# Designing a helical minibinder against a DNA-repair methyltransferase

The target was a 6-O-methylguanine DNA-protein cysteine methyltransferase from Gammaproteobacteria, with this sequence: MTNLTDDKDDRIRQVIAMIPEGRVSTYGNVARMAGLPGYARYVGHLLKHQDACSTLPWHRVISSTGKISLPVDSVSHSLQQQKLEAEGIVFRNGKIDLALYGWLTHNR

The starting binder was 91 residues long: QSAKEREFYFRILERIDEYFEAFYAFLAQLENMSKREKKALLEVMSIIIEMLEEEAKAAEKYNPEAAKRALERLEKFKKTVEEKRREVEAQ

Modelled complex:
């Protein structure tokens, strides 16, 4: 019961921890890699409630369209973009090319 | 299919190497993790290995030799993960 909810969160955190510097994943692919297909919104919820002291690279999780999901004019959007750019990721028209920078994000 | 899809599967061995780099780094940190964290990490590795096996099988029509070597390496690593899972369960 309680342990089952913790297990989902733990797996999601481990997937995110494994995303390499200079690479990104999507909410849906993080969920899929955590064994939770269809849980993209849950991953987003967990991301919004992350501890400020967390060392997990949450900034490496973006939408399936290659965009940062935060409001474009927000400080948080700008900060996430700056972190990704510092890792060598190039934005083009507000989007990240998932074919170049995606970690287990391709379609089959 | 697209040229991106063809290139993606043709380079299957190189792509797997990137994931293995992360796997080995995290395996080196296992002793610093709680039992719950170890279980979660090893389960995630198992899930990703299965996904990579599917990708390696799909890569066979683009680069059969690389796909074969990828599957062999994935099988060896899968056994390592299973061994670690048994050790964690025995704690």
């Amino acid at each position: 019961m309680t342990n089952l909810t913790d297990d989902k969160d733990d797996r999601i955190r481990q997937v995110i921890a494994m995303i390499p510097e200079g690479r990104v994943s999507t909410y849906g692919n993080v969920a899929r890699m955590a064994g939770l297909p269809g849980y993209a919104r849950y991953v987003g919820h967990l991301l919004k409630h992350q501890d400020a002291c967390s060392t997990l690279p949450w900034h490496r999780v973006i939408s399936s369209t290659g965009k940062i999901s935060l409001p474009v004019d927000s400080v948080s959007h700008s900060l996430q973009q700056q972190k990704l750019e510092a890792e060598g990721i190039v934005f083009r028209n507000g989007k990240i090319d998932l074919a170049l920078y995606g970690w287990l994000t391709h379609n089959r | 299919q697209s040229a991106k899809e063809r290139e993606f599967y043709f380079r299957i061995l190189e792509r797997i190497d990137e994931y293995f780099e992360a796997f080995y780094a995290f395996l080196a940190q296992l002793e610093n993790m709680s039992k719950r964290e170890k279980k979660a990490l090893l389960e995630v590795m198992s899930i990703i290995i299965e996904m990579l096996e599917e990708e390696a099988k799909a890569a066979e029509k683009y680069n059969p030799e690389a796909a074969k070597r990828a599957l062999e390496r994935l099988e060896k690593f899968k056994k390592t993960v299973e061994e670690k899972r048994r050790e964690v369960e025995a704690q």

The site centred on a hydrophobic patch formed by target V15, M18, M33 and L104. Charged helical residues, including D10 and R11, lay to one side, and a loop carrying W103 and H106 lay to the other. The binder covered this surface with its first two helices. All structures and binding effects described here were computed, not measured.

Each candidate was made from the working design, the best so far, and compared with it.

## The target loop and the hydrophobic patch

The first candidate carried Y9F, at a helix 1 position with no stable target contact. Its rank was essentially unchanged, and it was not kept. The new phenylalanine lay against target H106, a contact that apparently added little.

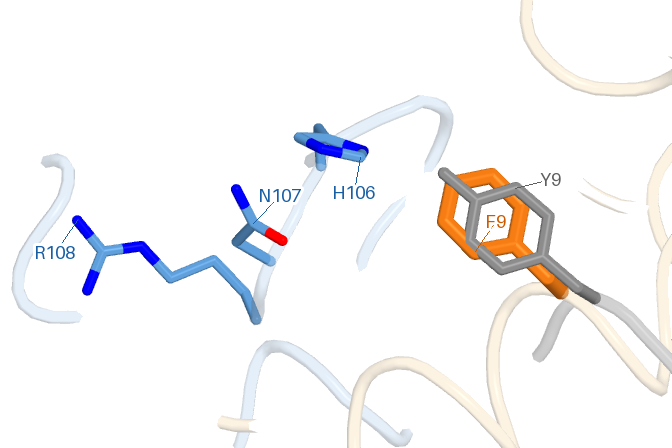
Y9F near target H106, N107 and R108, with the old side chain gray, the new one orange and target residues blue. Only one of the repeated predictions is pictured each time, with dashes for its possible hydrogen bonds; the text goes by what most predictions agree on, which may be fewer bonds.

The next combined Y19L, R36F and L41Q. Binder Y19 had packed against target W103 and L104 and hydrogen-bonded to the L104 backbone. R36 had formed salt bridges with target D6 and D10, and L41 had rested on target Q14. The candidate ranked far worse. L19 only grazed the target, F36 lay on D10 with no charge to pair with it, and Q41 touched Q14 and M18. Binder F23 and F26 also lost hold of target M18. The damage probably had several sources.

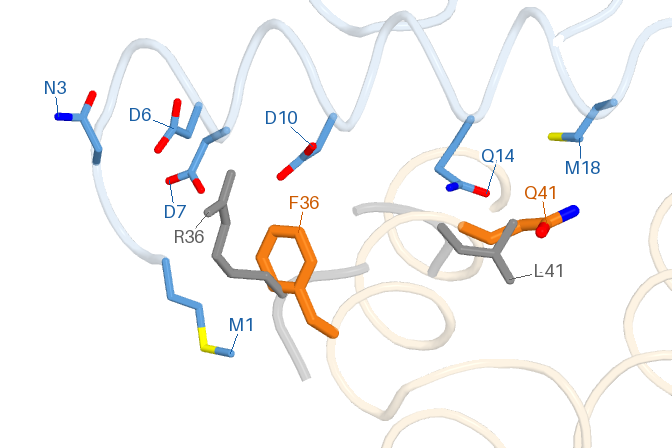
R36F and L41Q, with target residues including D6, D7, D10, Q14 and M18.

E18L, Y19L and I48V followed. Besides Y19, they altered binder E18, which paired with target R23, and I48, which contacted target M18, M33 and L104. The set was predicted to be harmful. Both leucines packed on W103, but the salt bridge was gone and V48 reached only M33. Shortening a central side chain may have left the patch underfilled.

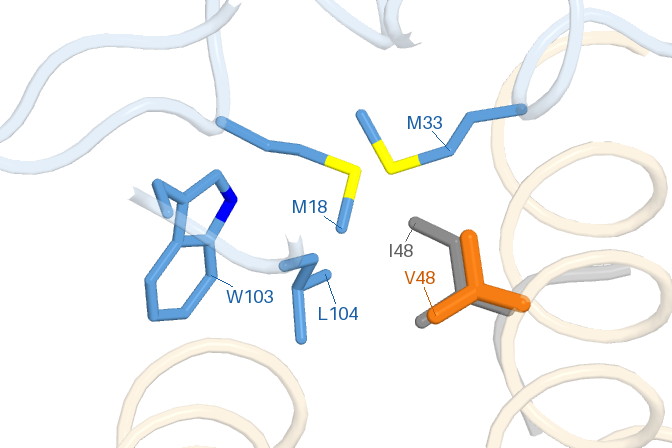
I48V beside target M18, M33, W103 and L104.

K4V changed a residue near the binder's N-terminus that had no lasting target contact. It was predicted to be harmless but offered no gain, and was set aside. Valine likewise stayed clear of the target.

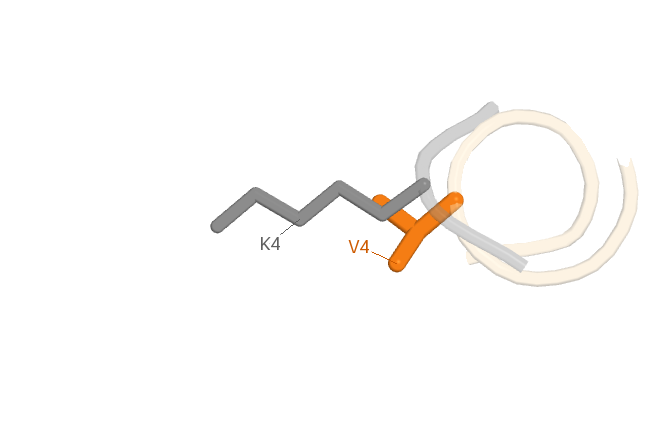
K4V, with the old binder laid onto the new pose and no target residue close enough to draw.

## Along the target's first helix

E37Q, A40V and V44T all fell in binder helix 2. E37 had brushed target Q14, A40 had packed on target D10 and R11, and V44 on target R11 and V15. This candidate ranked worse. Q37 made no steady contact, V40 kept alanine's partners, and T44 met Q14 and V15. Placing a hydroxyl beside nonpolar V15 was a plausible cost, though it was not tested alone.

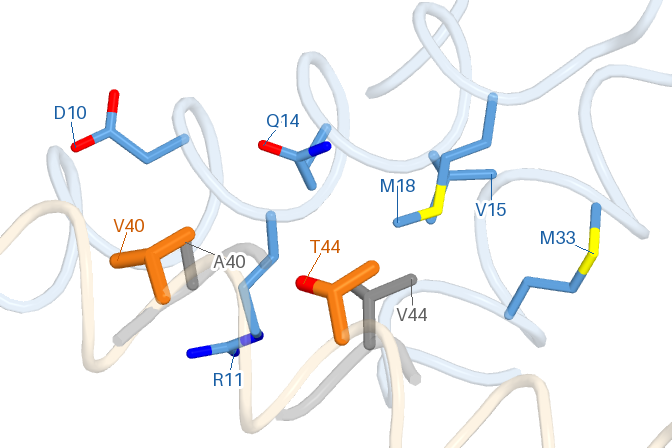
V44T and A40V, with target residues including D10, R11, Q14 and V15.

F26Y added a hydroxyl to a binder ring that lay on target A17 and M18. The variant was predicted to bind more weakly. Tyrosine stayed on M18 and exchanged its packing on A17 for a hydrogen bond to that residue's backbone. Polar groups must shed water to form such bonds, so a gain is never assured, but the contacts did not clearly explain the decline.

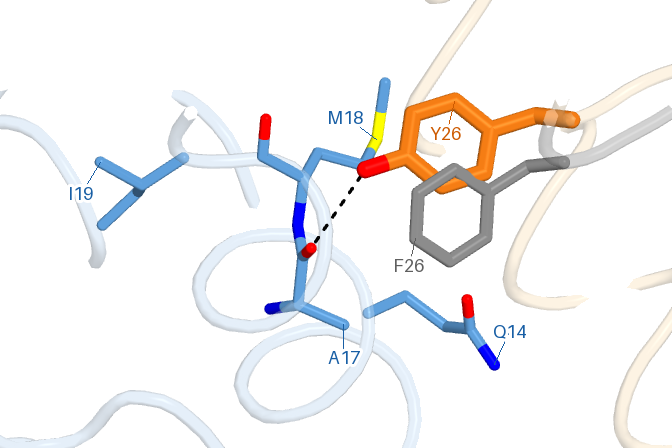
F26Y beside target Q14, A17, M18 and I19.

## The flanks of the patch

R15F, Y19M and E54W were tried together. Of the three binder residues, only Y19 had steadily engaged the target, at W103 and L104. The combination was expected to hurt. M19 kept that packing without the hydrogen bond, F15 scarcely reached target R23, and W54 found no partner. The large new aromatic groups seemed to contribute little, and the loss could not be assigned to one substitution.

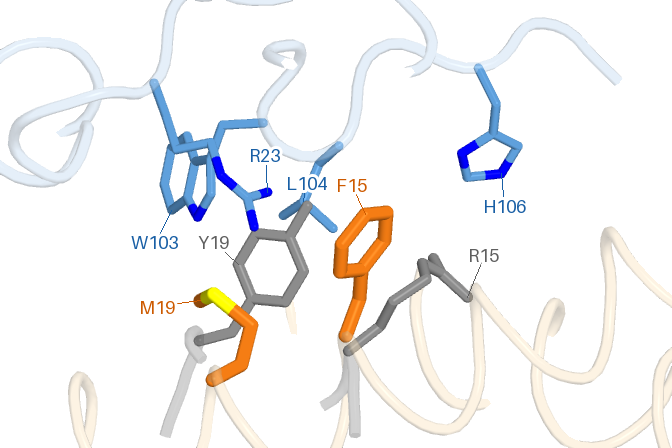
Y19M and R15F near target R23, W103, L104 and H106.

Another candidate carried Y19R, V44E and E55S. These replaced the binder's tyrosine on target W103 and L104, its valine on target R11 and V15, and a glutamate hydrogen-bonded to target H106. It ranked far worse, and the complex could not be modelled reliably. With no contacts to read, one could only suspect that the new charges at 19 and 44 were costly to bury against nonpolar surface.

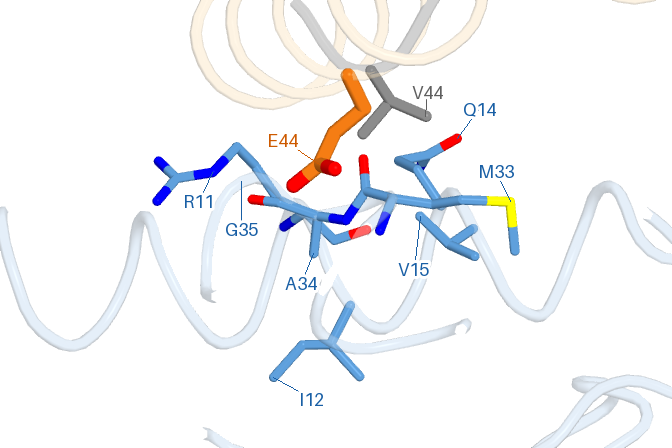
V44E laid onto the earlier design's pose, with target residues including R11, Q14, V15 and M33.

A22I and E55Q came next. Binder A22 had only just reached target M18, while E55 had packed on and hydrogen-bonded to target H106. The pair ranked better and became the working design. I22 packed against target M18, P20 and W103, whereas Q55 touched T105 and H106 only lightly. The larger hydrophobic side chain probably filled space that alanine had left empty, although the two substitutions were not separated.

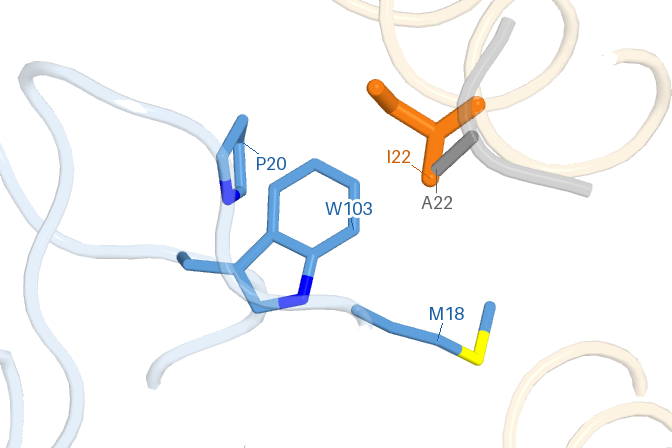
A22I beside target M18, P20 and W103.

## Helix 2 and its neighbours

A40I enlarged the binder alanine facing target D10 and R11. It was predicted to be advantageous and was carried forward. Isoleucine kept both contacts and extended to target Q14, which binder V44 now also touched. Charged and polar side chains have nonpolar stems, and isoleucine seemed to cover these well. The shorter valine tried earlier had not reached Q14.

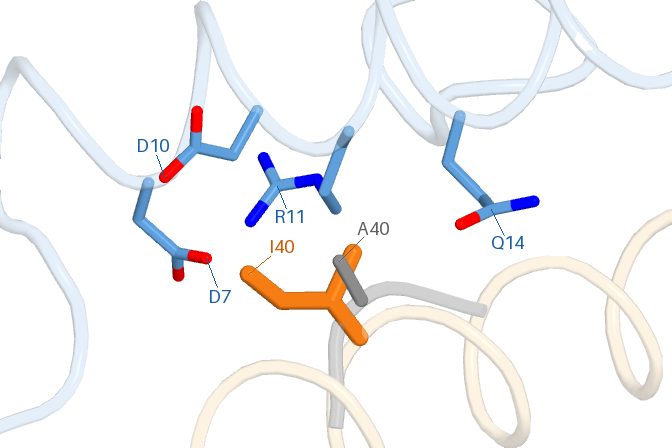
A40I beside target D7, D10, R11 and Q14.

L41Y and I47E replaced binder residues resting on target Q14 and M33, respectively. Much weaker binding was predicted. Y41 stayed on Q14 and added a backbone hydrogen bond, while E47 lay against target M33 and G35. Binder F23 lost target M18, and binder R11 lost target A99. An unpaired carboxylate against methionine was a likely penalty, though the bulky tyrosine may have shared the blame.

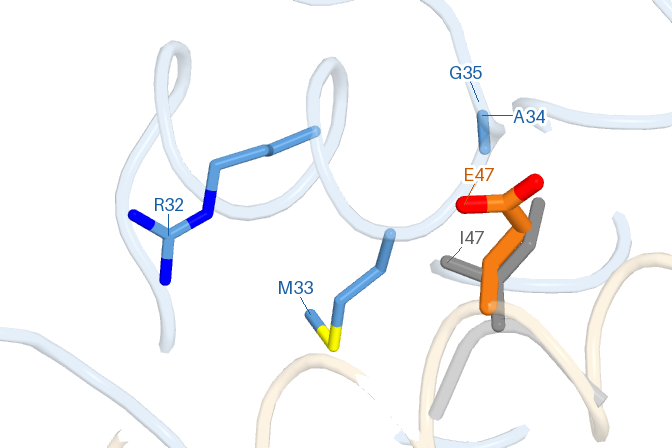
I47E beside target R32, M33, A34 and G35.

F8L and I40L altered opposite ends of the interface. Binder F8 had packed on target H106 and N107, and I40 on target D10, R11 and Q14. The result ranked far worse. Both leucines merely skimmed the target, and neither binder residue 40 nor V44 still packed on Q14. Leucine and isoleucine are the same size but branch differently, so shape may have mattered at 40, as may the missing ring at 8.

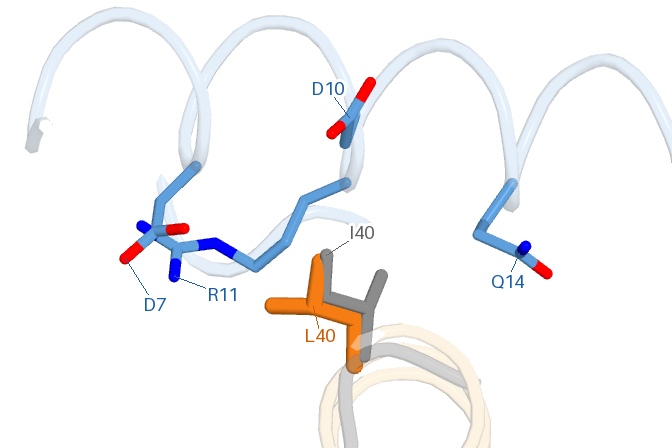
I40L beside target D7, D10, R11 and Q14.

## The centre and rim of the interface

F8Y, F26Y and I48M were then combined. Binder F8 had touched target H106 and N107, F26 had lain on target A17 and M18, and I48 on target M18, M33 and L104. This candidate was predicted to bind more tightly and became the working design. Y8 packed on H106, and Y26 again bonded to the A17 backbone. M48 kept all of isoleucine's partners and added target V15, suggesting that a long, flexible side chain fitted the patch more fully. Because F26Y alone had ranked worse, it may have been a passenger here, but no substitution could be credited individually.

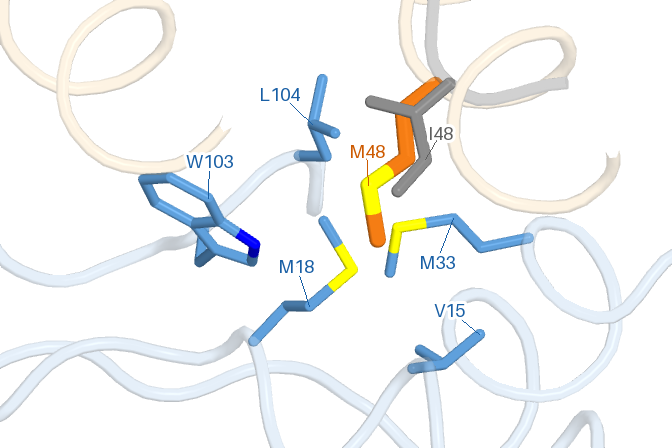
I48M among target V15, M18, M33, W103 and L104.

R11V, R15D and Y19M changed helix 1. Binder R11 by now packed on target L100. Binder R15 bonded to the L100 backbone but sat near the like charge of target R23, and Y19 held target W103 and L104. The ranking barely moved, so the working design stood. D15 formed a salt bridge with R23 and bonded to the L104 backbone, while V11 lost contact and M19 packed only on L104. Gains and losses may have cancelled.

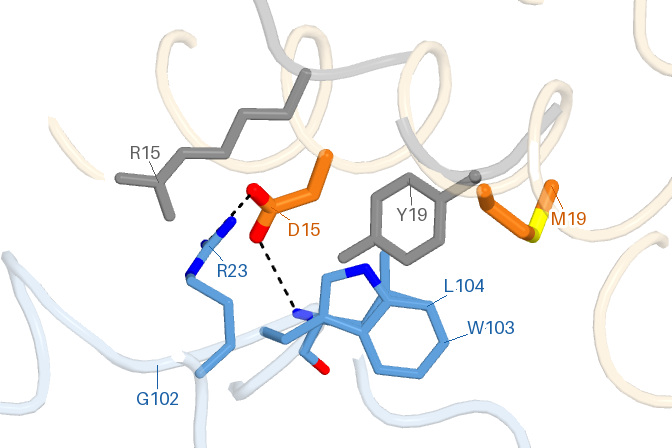
R15D and Y19M near target R23, G102, W103 and L104, with the old binder laid onto the new pose.

E7K, E43S and E54D concerned the rim. Binder E7 had no steady partner, E43 grazed target R11, and E54 formed a salt bridge with target R32. The set was predicted to be tolerated, without benefit, and was not adopted. S43 hydrogen-bonded to target R11, while K7 and D54 made no stable contact. These peripheral polar interactions appeared either to count for little or to offset each other.

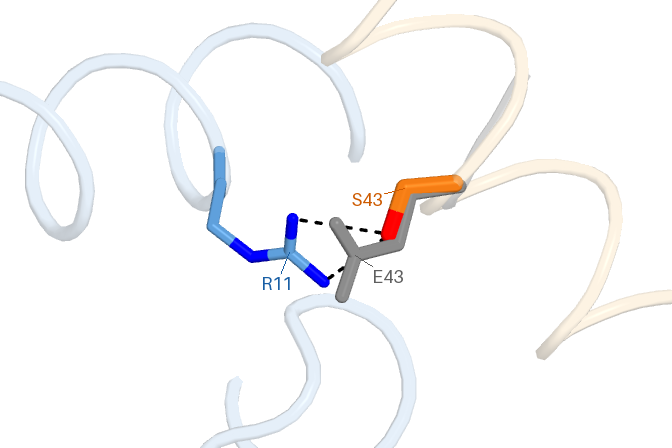
E43S beside target R11.

Y19M, E43S and L52A removed the binder's tyrosine from target W103 and L104, its glutamate near target R11, and a leucine that packed on target L104. This candidate ranked about level with the working design, which was retained. M19 covered both of tyrosine's partners, S43 again bonded to target R11, and A52 lost contact. In this background, neither the tyrosine's hydrogen bond nor L52 seemed essential.

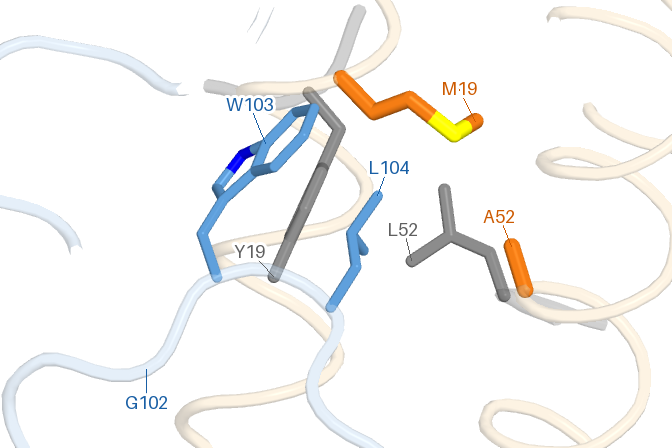
Y19M and L52A near target G102, W103 and L104.

## What the target wants from a binder

The best design carried F8Y, A22I, F26Y, A40I, I48M and E55Q. It ranked far better than the start, and its interface was predicted with confidence.

Its sequence was: QSAKEREYYFRILERIDEYFEIFYAYLAQLENMSKREKKILLEVMSIMIEMLEEQAKAAEKYNPEAAKRALERLEKFKKTVEEKRREVEAQ

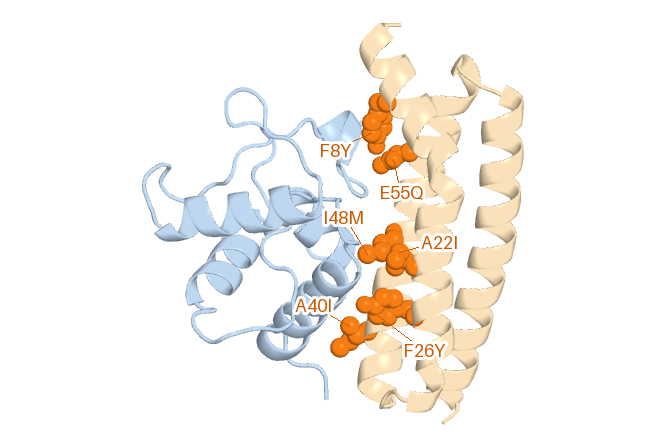
The final complex, with the target pale blue, the binder pale orange and side chains that differ from the start as orange spheres.

The predictions favored close nonpolar coverage of target V15, M18, M33, W103 and L104. On the binder, this meant isoleucine at 22, methionine at 48, and hydrophobic residues at 23, 41, 44, 47 and 51. Position 19 suited tyrosine, with methionine tolerated in the later designs. Isoleucine at 40, against target D10, R11 and Q14, was the only substitution to improve the ranking on its own.

Around this core, the favored designs kept aromatic rings at binder positions 8 and 26, glutamate at 18 opposite target R23, and arginine at 36 beside the target's aspartates. Other changes to polar rim contacts brought no clear gain.

The predictions argued against charges at binder positions 19, 44 and 47, leucine at 8, 19 or 40, and a shorter side chain at 48. Each of these appeared only alongside other substitutions, so the warnings are provisional.